The target was an LptE family protein from a Saprospiraceae bacterium, possibly a single domain of it. The site comprised an exposed strand, a neighbouring loop and a short stretch of helix, and the binder was a 94-residue helical minibinder. All structures here were predicted, and every outcome came from scoring those modelled interfaces, not from measurement.

Target sequence: MTTYFVDNFQNDAIGAPGDLHQRFTEGLRAKIRNESRLTYNEQNPDIEFSGRIVRFSITPESPQAGNTVALNKFEITVSVDYFNNKDESKNWKSKQFTFFRTFESDKDFISIQDALIDEIFKQLYENVFNEAFTGW

Starting binder: SLLAQAAQYDYVIQIGLARGPKAPPPPGFSAATVRRGLELWAGALERLSEEKFERFAEVARRDREHNRPFVERLAEVLRERDPERAERLLAAVR

The two are predicted to dock like this:
């Protein structure tokens, strides 16, 4: 196996920033380029990634005892399709990868959003990469 | 764009929907802010082309359990502007 392709991920998460799916796609391409020996090739790739952002959500957590600040949980889920054109037994479809960060409810989410996305995406790239390249 | 403006209120709307009567609100959170965000969303949805609206409804349907509380509140507001599209959204998350 010598080649890979990452197709553009789609945005299926209500409320996600309009460029979030492009940002994920570009980061996954960079992850594979930097940490594998594979060459990017759009035509007839040996392995292919595609998928969608399916959740971009903030939920409050229960208040902690005393008068501490309540926490919010910011979560991103991606659904990933992986096709190994050299070994179809390795394929997976709509496999979900989720990661989150908590933040204090008195923080301005808009001002910290990009940093939190970067942290979450870094872990999501690791998880997708490890799942696809395990046993190589 | 109207959808980009609406998206900045999504965080506030999700917190508002998840808040129970006993949970403390986050700072800056109010019923008025949630309503304004829903009104911005409804205005954006009313102005979408038919093709883009169908795509939004399909996105809502693909994760219907998660999207249902938001879509139900949004449909209440959208019904005042466009009752047909409001019912189509509700059908998507039913």
């Amino acid at each position: 196996m010598t080649t890979y392709f990452v197709d553009n991920f789609q945005n299926d998460a209500i409320g996600a920033p309009g460029d979030l799916h492009q940002r994920f796609t570009e980061g996954l391409r960079a992850k594979i380029r930097n940490e594998s020996r594979l060459t990017y090739n759009e035509q007839n790739p040996d392995i292919e990634f595609s998928g969608r952002i399916v959740r971009f959500s903030i939920t409050p957590e229960s208040p902690q005892a005393g008068n501490t600040v309540a926490l919010n949980k910011f979560e991103i889920t991606v659904s990933v399709d992986y096709f190994n054109n050299k070994d179809e037994s390795k394929n997976w479809k709509s496999k979900q990868f989720t990661f989150f960060r908590t933040f204090e409810s008195d923080k301005d989410f808009i001002s910290i959003q990009d940093a939190l996305i970067d942290e979450i995406f870094k872990q999501l790239y690791e998880n997708v990469f490890n799942e696809a390249f395990t046993g190589w | 764009s109207l959808l980009a403006q609406a998206a900045q209120y999504d965080y506030v709307i999700q917190i508002g929907l998840a808040r129970g009567p006993k949970a403390p609100p986050p700072p800056g959170f109010s019923a008025a802010t949630v309503r304004r965000g829903l009104e911005l969303w409804a205005g954006a949805l009313e102005r979408l082309s038919e093709e883009k609206f169908e795509r939004f409804a399909e996105v809502a349907r693909r994760d219907r359990e998660h999207n249902r509380p938001f879509v139900e509140r949004l449909a209440e507001v959208l019904r005042e502007r466009d009752p047909e599209r409001a019912e189509r959204l509700l059908a998507a998350v039913r």

The binder's first helix lay along target residues 56 to 60, while its later helices gathered around the target loop holding Asp12, Ile14 and Gly15. Each design changed one residue of the template, meaning the best binder so far.

The first design, A7V, was superior to the starting binder by the score. Binder Ala7, in the first helix, had only grazed target Gly15, whereas valine packed against it. Glycine leaves the backbone exposed, and a small branched side chain probably covered it better. Val7 was carried forward.

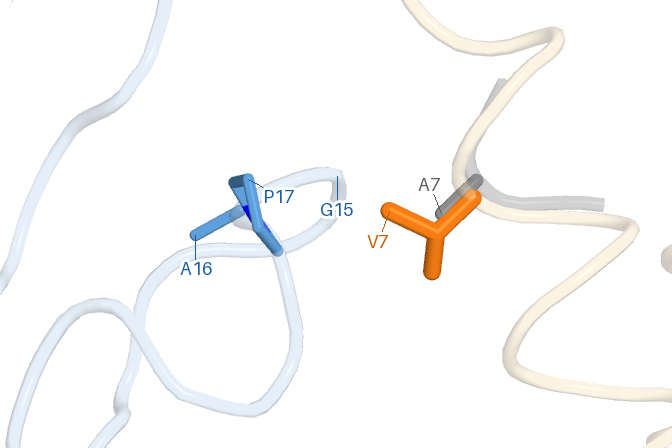
A7V beside target Gly15, Ala16 and Pro17, with the old side chain gray, the new one orange and target residues blue. Dashes in these pictures mark polar contacts in a single prediction; only those that persist from model to model count as bonds in the text.

D63R came out far inferior by the score. Asp63, in a binder loop, had formed a salt bridge with target Arg55, and with arginine there the complex could not be modelled reliably. Placing two positive charges together was the likely problem.

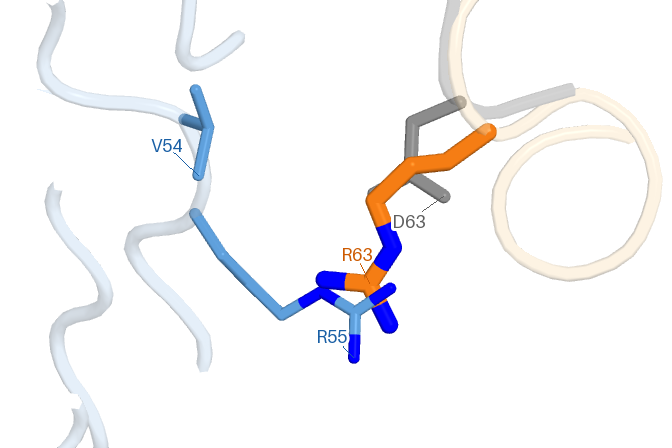
D63R laid onto the template's pose, near target Val54 and Arg55.

With R62M, the design scored as inferior to the template. Arg62, in the binder's third helix, had paired with target Asp12 while sitting close to the like charge of target Arg52. Methionine removed both interactions and only brushed Arg52, suggesting that the salt bridge was worth more than the repulsion cost.

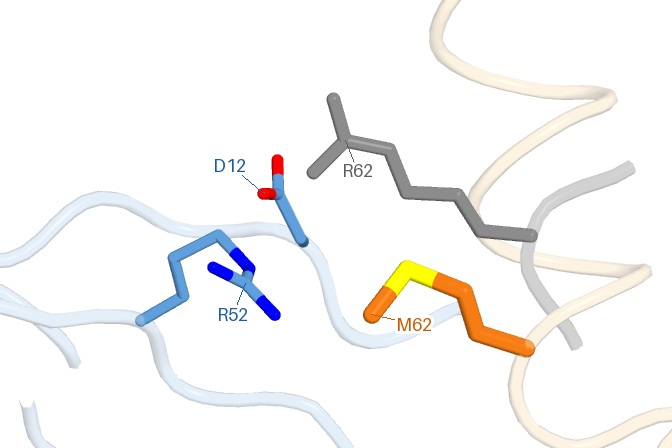
R62M with target Asp12 and Arg52.

D10S proved superior by the score and joined the template. Binder Asp10 had packed on target Gly15 from the first helix. Serine made only slight contact there, while binder Trp41 settled against that glycine. A small neutral residue may have been easier to accommodate near exposed backbone than a carboxylate, which is costly to strip of water.

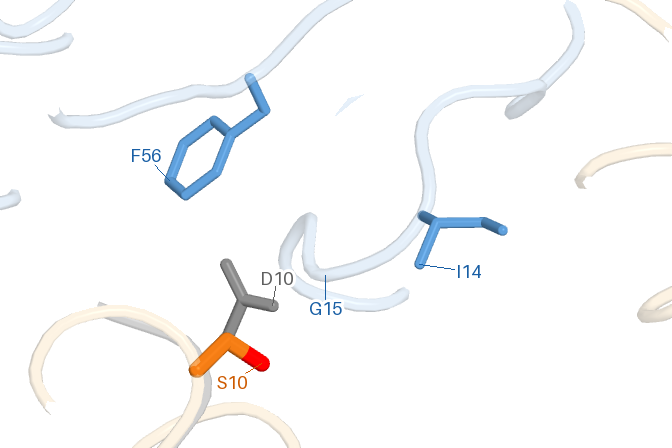
D10S near target Ile14, Gly15 and Phe56.

The next design carried V7L and was far inferior by the score. Binder Val7 had rested on target Ala16 in the current template, and leucine lay on Gly15. Binder Arg55 gained a hydrogen bond to target Gln10, but binder Ile15 lost its packing on target Thr59 and Pro60. The longer side chain seemed to disturb the seating of the first helix.

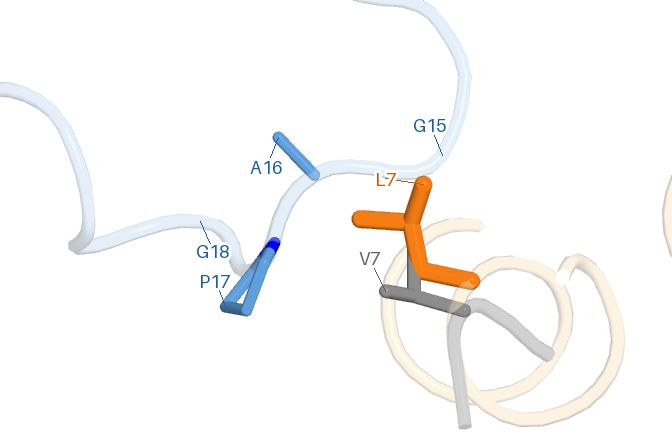
V7L beside target Gly15, Ala16, Pro17 and Gly18.

By the score, A18L was inferior. Binder Ala18, further along the first helix, had packed on target Pro60. Leucine reached Thr59 as well, but binder Trp41 lost contact with target Gly15. The added bulk may have shifted the binder more than it improved the local fit.

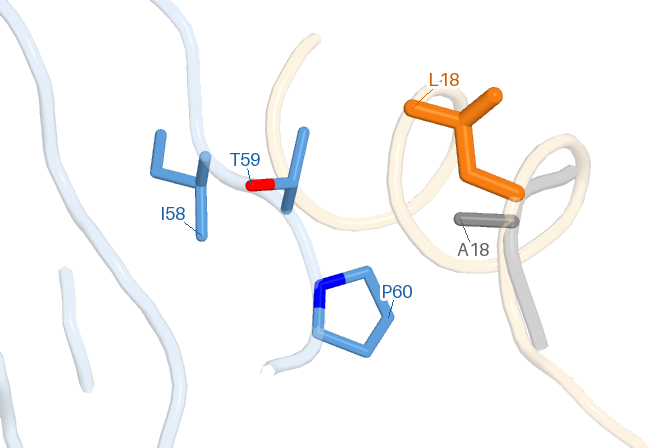
A18L with target Ile58, Thr59 and Pro60.

Y11F also gave an inferior design by the score. Binder Tyr11, in the first helix, had packed on target Ile58 and Phe109, and phenylalanine kept both partners. The contacts did not explain the drop, though the hydroxyl may have suited a partly exposed edge of this hydrophobic patch.

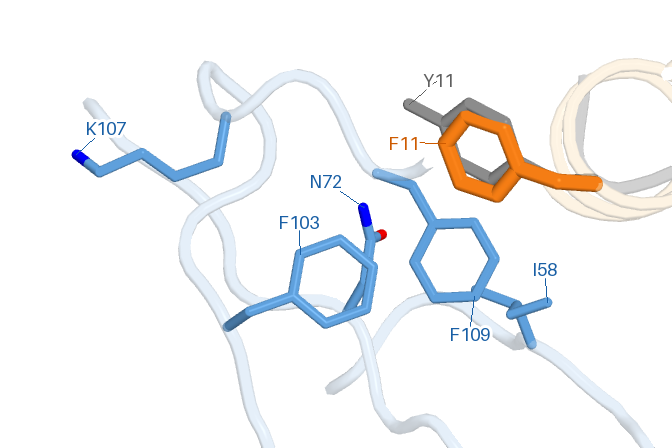
Y11F among target Ile58, Asn72, Phe103, Lys107 and Phe109.

R55H was about level with the template by the score and was not kept. The binder's Arg55, in the third helix, had made a salt bridge with target Asp12. Histidine only skimmed target Asn11 and Asp12, and binder Trp41 came off target Gly15. This bridge looked dispensable, perhaps because binder Arg62 also paired with Asp12.

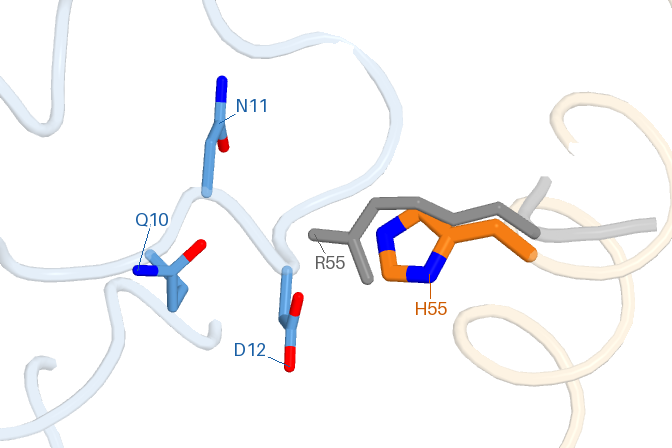
R55H near target Gln10, Asn11 and Asp12.

The score placed I15Y as far inferior. From the first helix, binder Ile15 had covered target Ile58, Thr59 and Pro60. Tyrosine gave up that packing for glancing contact with target Asn72 and Ser105, and a new hydrogen bond from binder Ser10 to the target Gly15 backbone did not compensate. The ring was presumably too large to sit where isoleucine had.

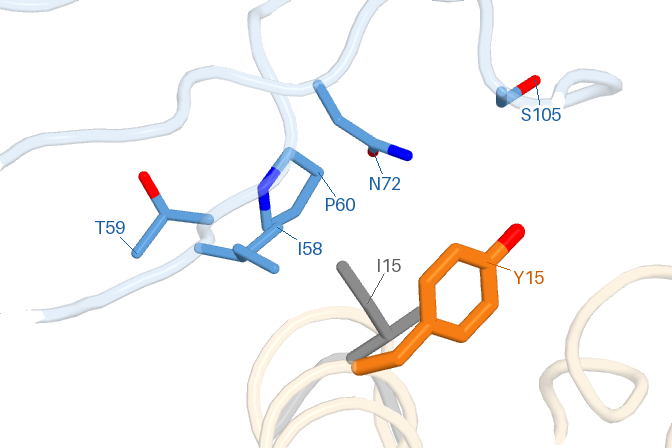
I15Y with target Ile58, Thr59, Pro60, Asn72 and Ser105.

V59I yielded a design superior by the score, and it became the template. Binder Val59, in the third helix, had packed on target Asp12 and Ile14. Isoleucine kept the same partners, although binder Trp41 lost its contact with target Gly15. The extra carbon probably filled the space against the loop more snugly while preserving the branched shape.

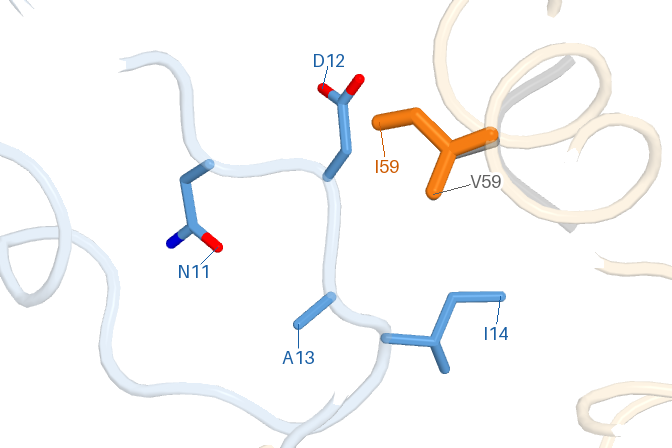
V59I against target Asn11, Asp12, Ala13 and Ile14.

With V7W, the result was far inferior by the score. Where binder Val7 had packed on target Gly15, tryptophan spread from Gly15 to Gly18, and binder Ser10 gained a hydrogen bond to the Gly15 backbone. Broader contact did not mean a better fit. Taken with alanine and leucine, this suggested a narrow size preference centred on valine.

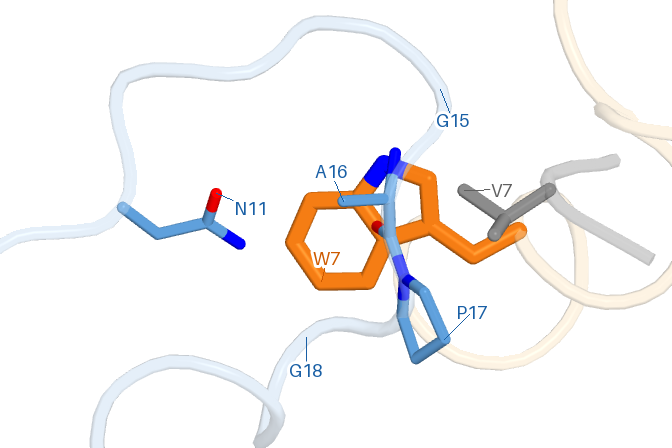
V7W with target Asn11, Gly15, Ala16, Pro17 and Gly18.

H66S likewise scored as far inferior. His66, in the binder's fourth helix, had packed on target Arg55, which serine could hardly reach. A flat ring can lie along an arginine side chain, and losing that cover probably accounted for the result.

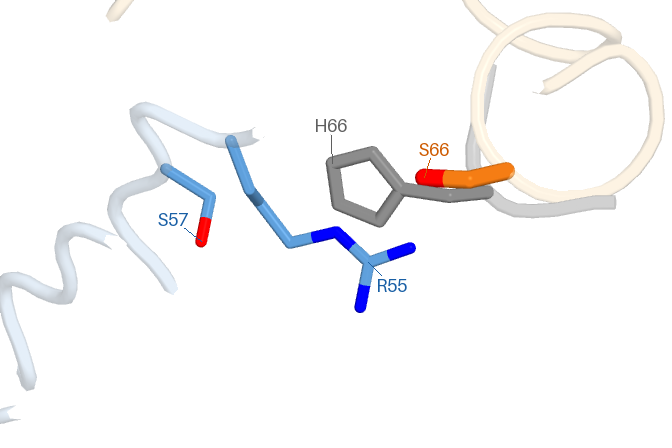
H66S near target Arg55 and Ser57.

The design with Q14I was far inferior to the template by the score. Binder Gln14, in the first helix, had hydrogen bonded to the backbone of target Ile58. Isoleucine made only marginal contact with target Phe56 and Ile58, while binder Ser10 packed on target Gly15. An exposed strand edge offers polar backbone groups, and a hydrocarbon side chain presumably left them unsatisfied.

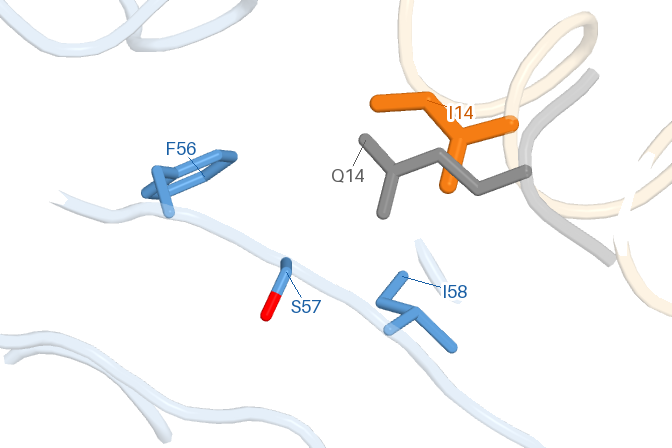
Q14I alongside target Phe56, Ser57 and Ile58.

I15Y was tried again, now with binder Ile59 in place, and was far inferior by the score. This time tyrosine packed on target Asn72, and binder Ser10 on target Gly15. The isoleucine's contacts with target Ile58, Thr59 and Pro60 vanished as before, reinforcing the inference that this surface needed a compact aliphatic partner.

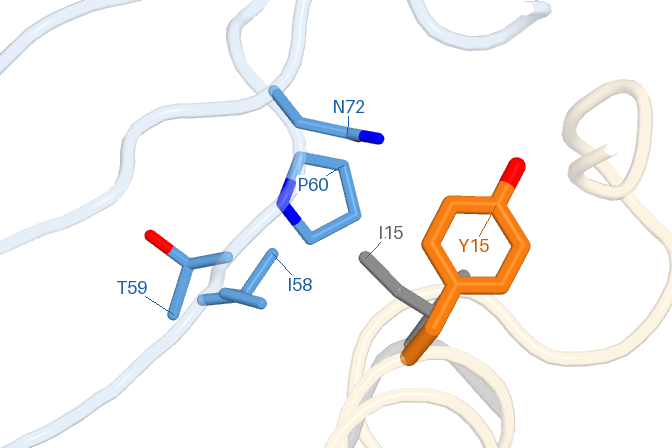
I15Y with target Ile58, Thr59, Pro60 and Asn72.

D63N scored roughly equal to the template, so the binder kept Asp63. Asparagine traded the salt bridge with target Arg55 for packing and backbone hydrogen bonds at target Asp12 and Val54. Elsewhere, binder Gln14 added a hydrogen bond to the target Phe56 backbone, and binder Ser10 and His66 packed on target Gly15 and Val54, respectively. Binder Arg55 lost its bridge to target Asp12, and binder Arg62 moved clear of target Arg52. These shifts apparently balanced, so position 63 tolerated a neutral amide although it had not tolerated arginine.

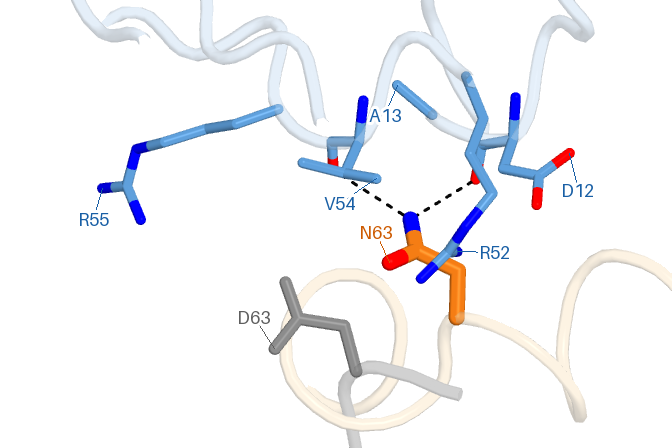
D63N among target Asp12, Ala13, Arg52, Val54 and Arg55.

For F70I, the score was far inferior. Binder Phe70, in the fourth helix, had packed on target Ile14, and isoleucine scarcely reached it. Binder Trp41 picked up contact with Ile14, and binder Ser10 packed on target Gly15 and hydrogen bonded to its backbone, but neither made up the difference. The ring's reach seemed necessary to enclose Ile14.

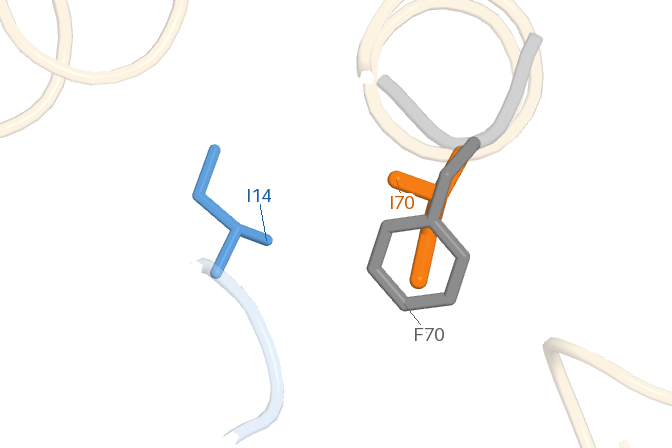
F70I beside target Ile14.

The best design overall combined A7V, D10S and V59I. It was far superior to the starting binder by the score, and its interface was predicted with confidence.

Final binder: SLLAQAVQYSYVIQIGLARGPKAPPPPGFSAATVRRGLELWAGALERLSEEKFERFAEIARRDREHNRPFVERLAEVLRERDPERAERLLAAVR

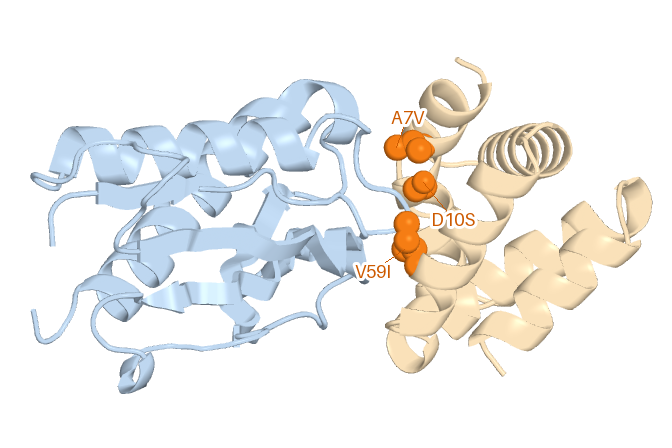
The final complex, with the target pale blue, the binder pale orange and the side chains that differ from the start as orange spheres.

For this target, the predictions favored close, modestly sized packing along the binder's first helix. That meant valine at 7 against target Gly15, serine over aspartate at 10, and tyrosine at 11 on target Ile58, Phe109 and Ile110. Glutamine at 14 satisfied the strand's backbone, isoleucine at 15 covered target Ile58 to Pro60, and alanine at 18 rested on Pro60.

Around the loop, the models favored enclosing target Ile14 with binder Ile59 and the aromatic Phe70, alongside the untested Phe56 and Asn67. They also favored binder Arg62 opposite target Asp12, binder His66 against target Arg55, and aspartate or asparagine at binder position 63, while the binder's own Arg55 could give way to histidine. The changes to avoid for predicted binding were extra bulk at 7, 15 or 18, a positive charge at 63, loss of the polar groups at 11, 14 or 62, and smaller side chains at 66 or 70.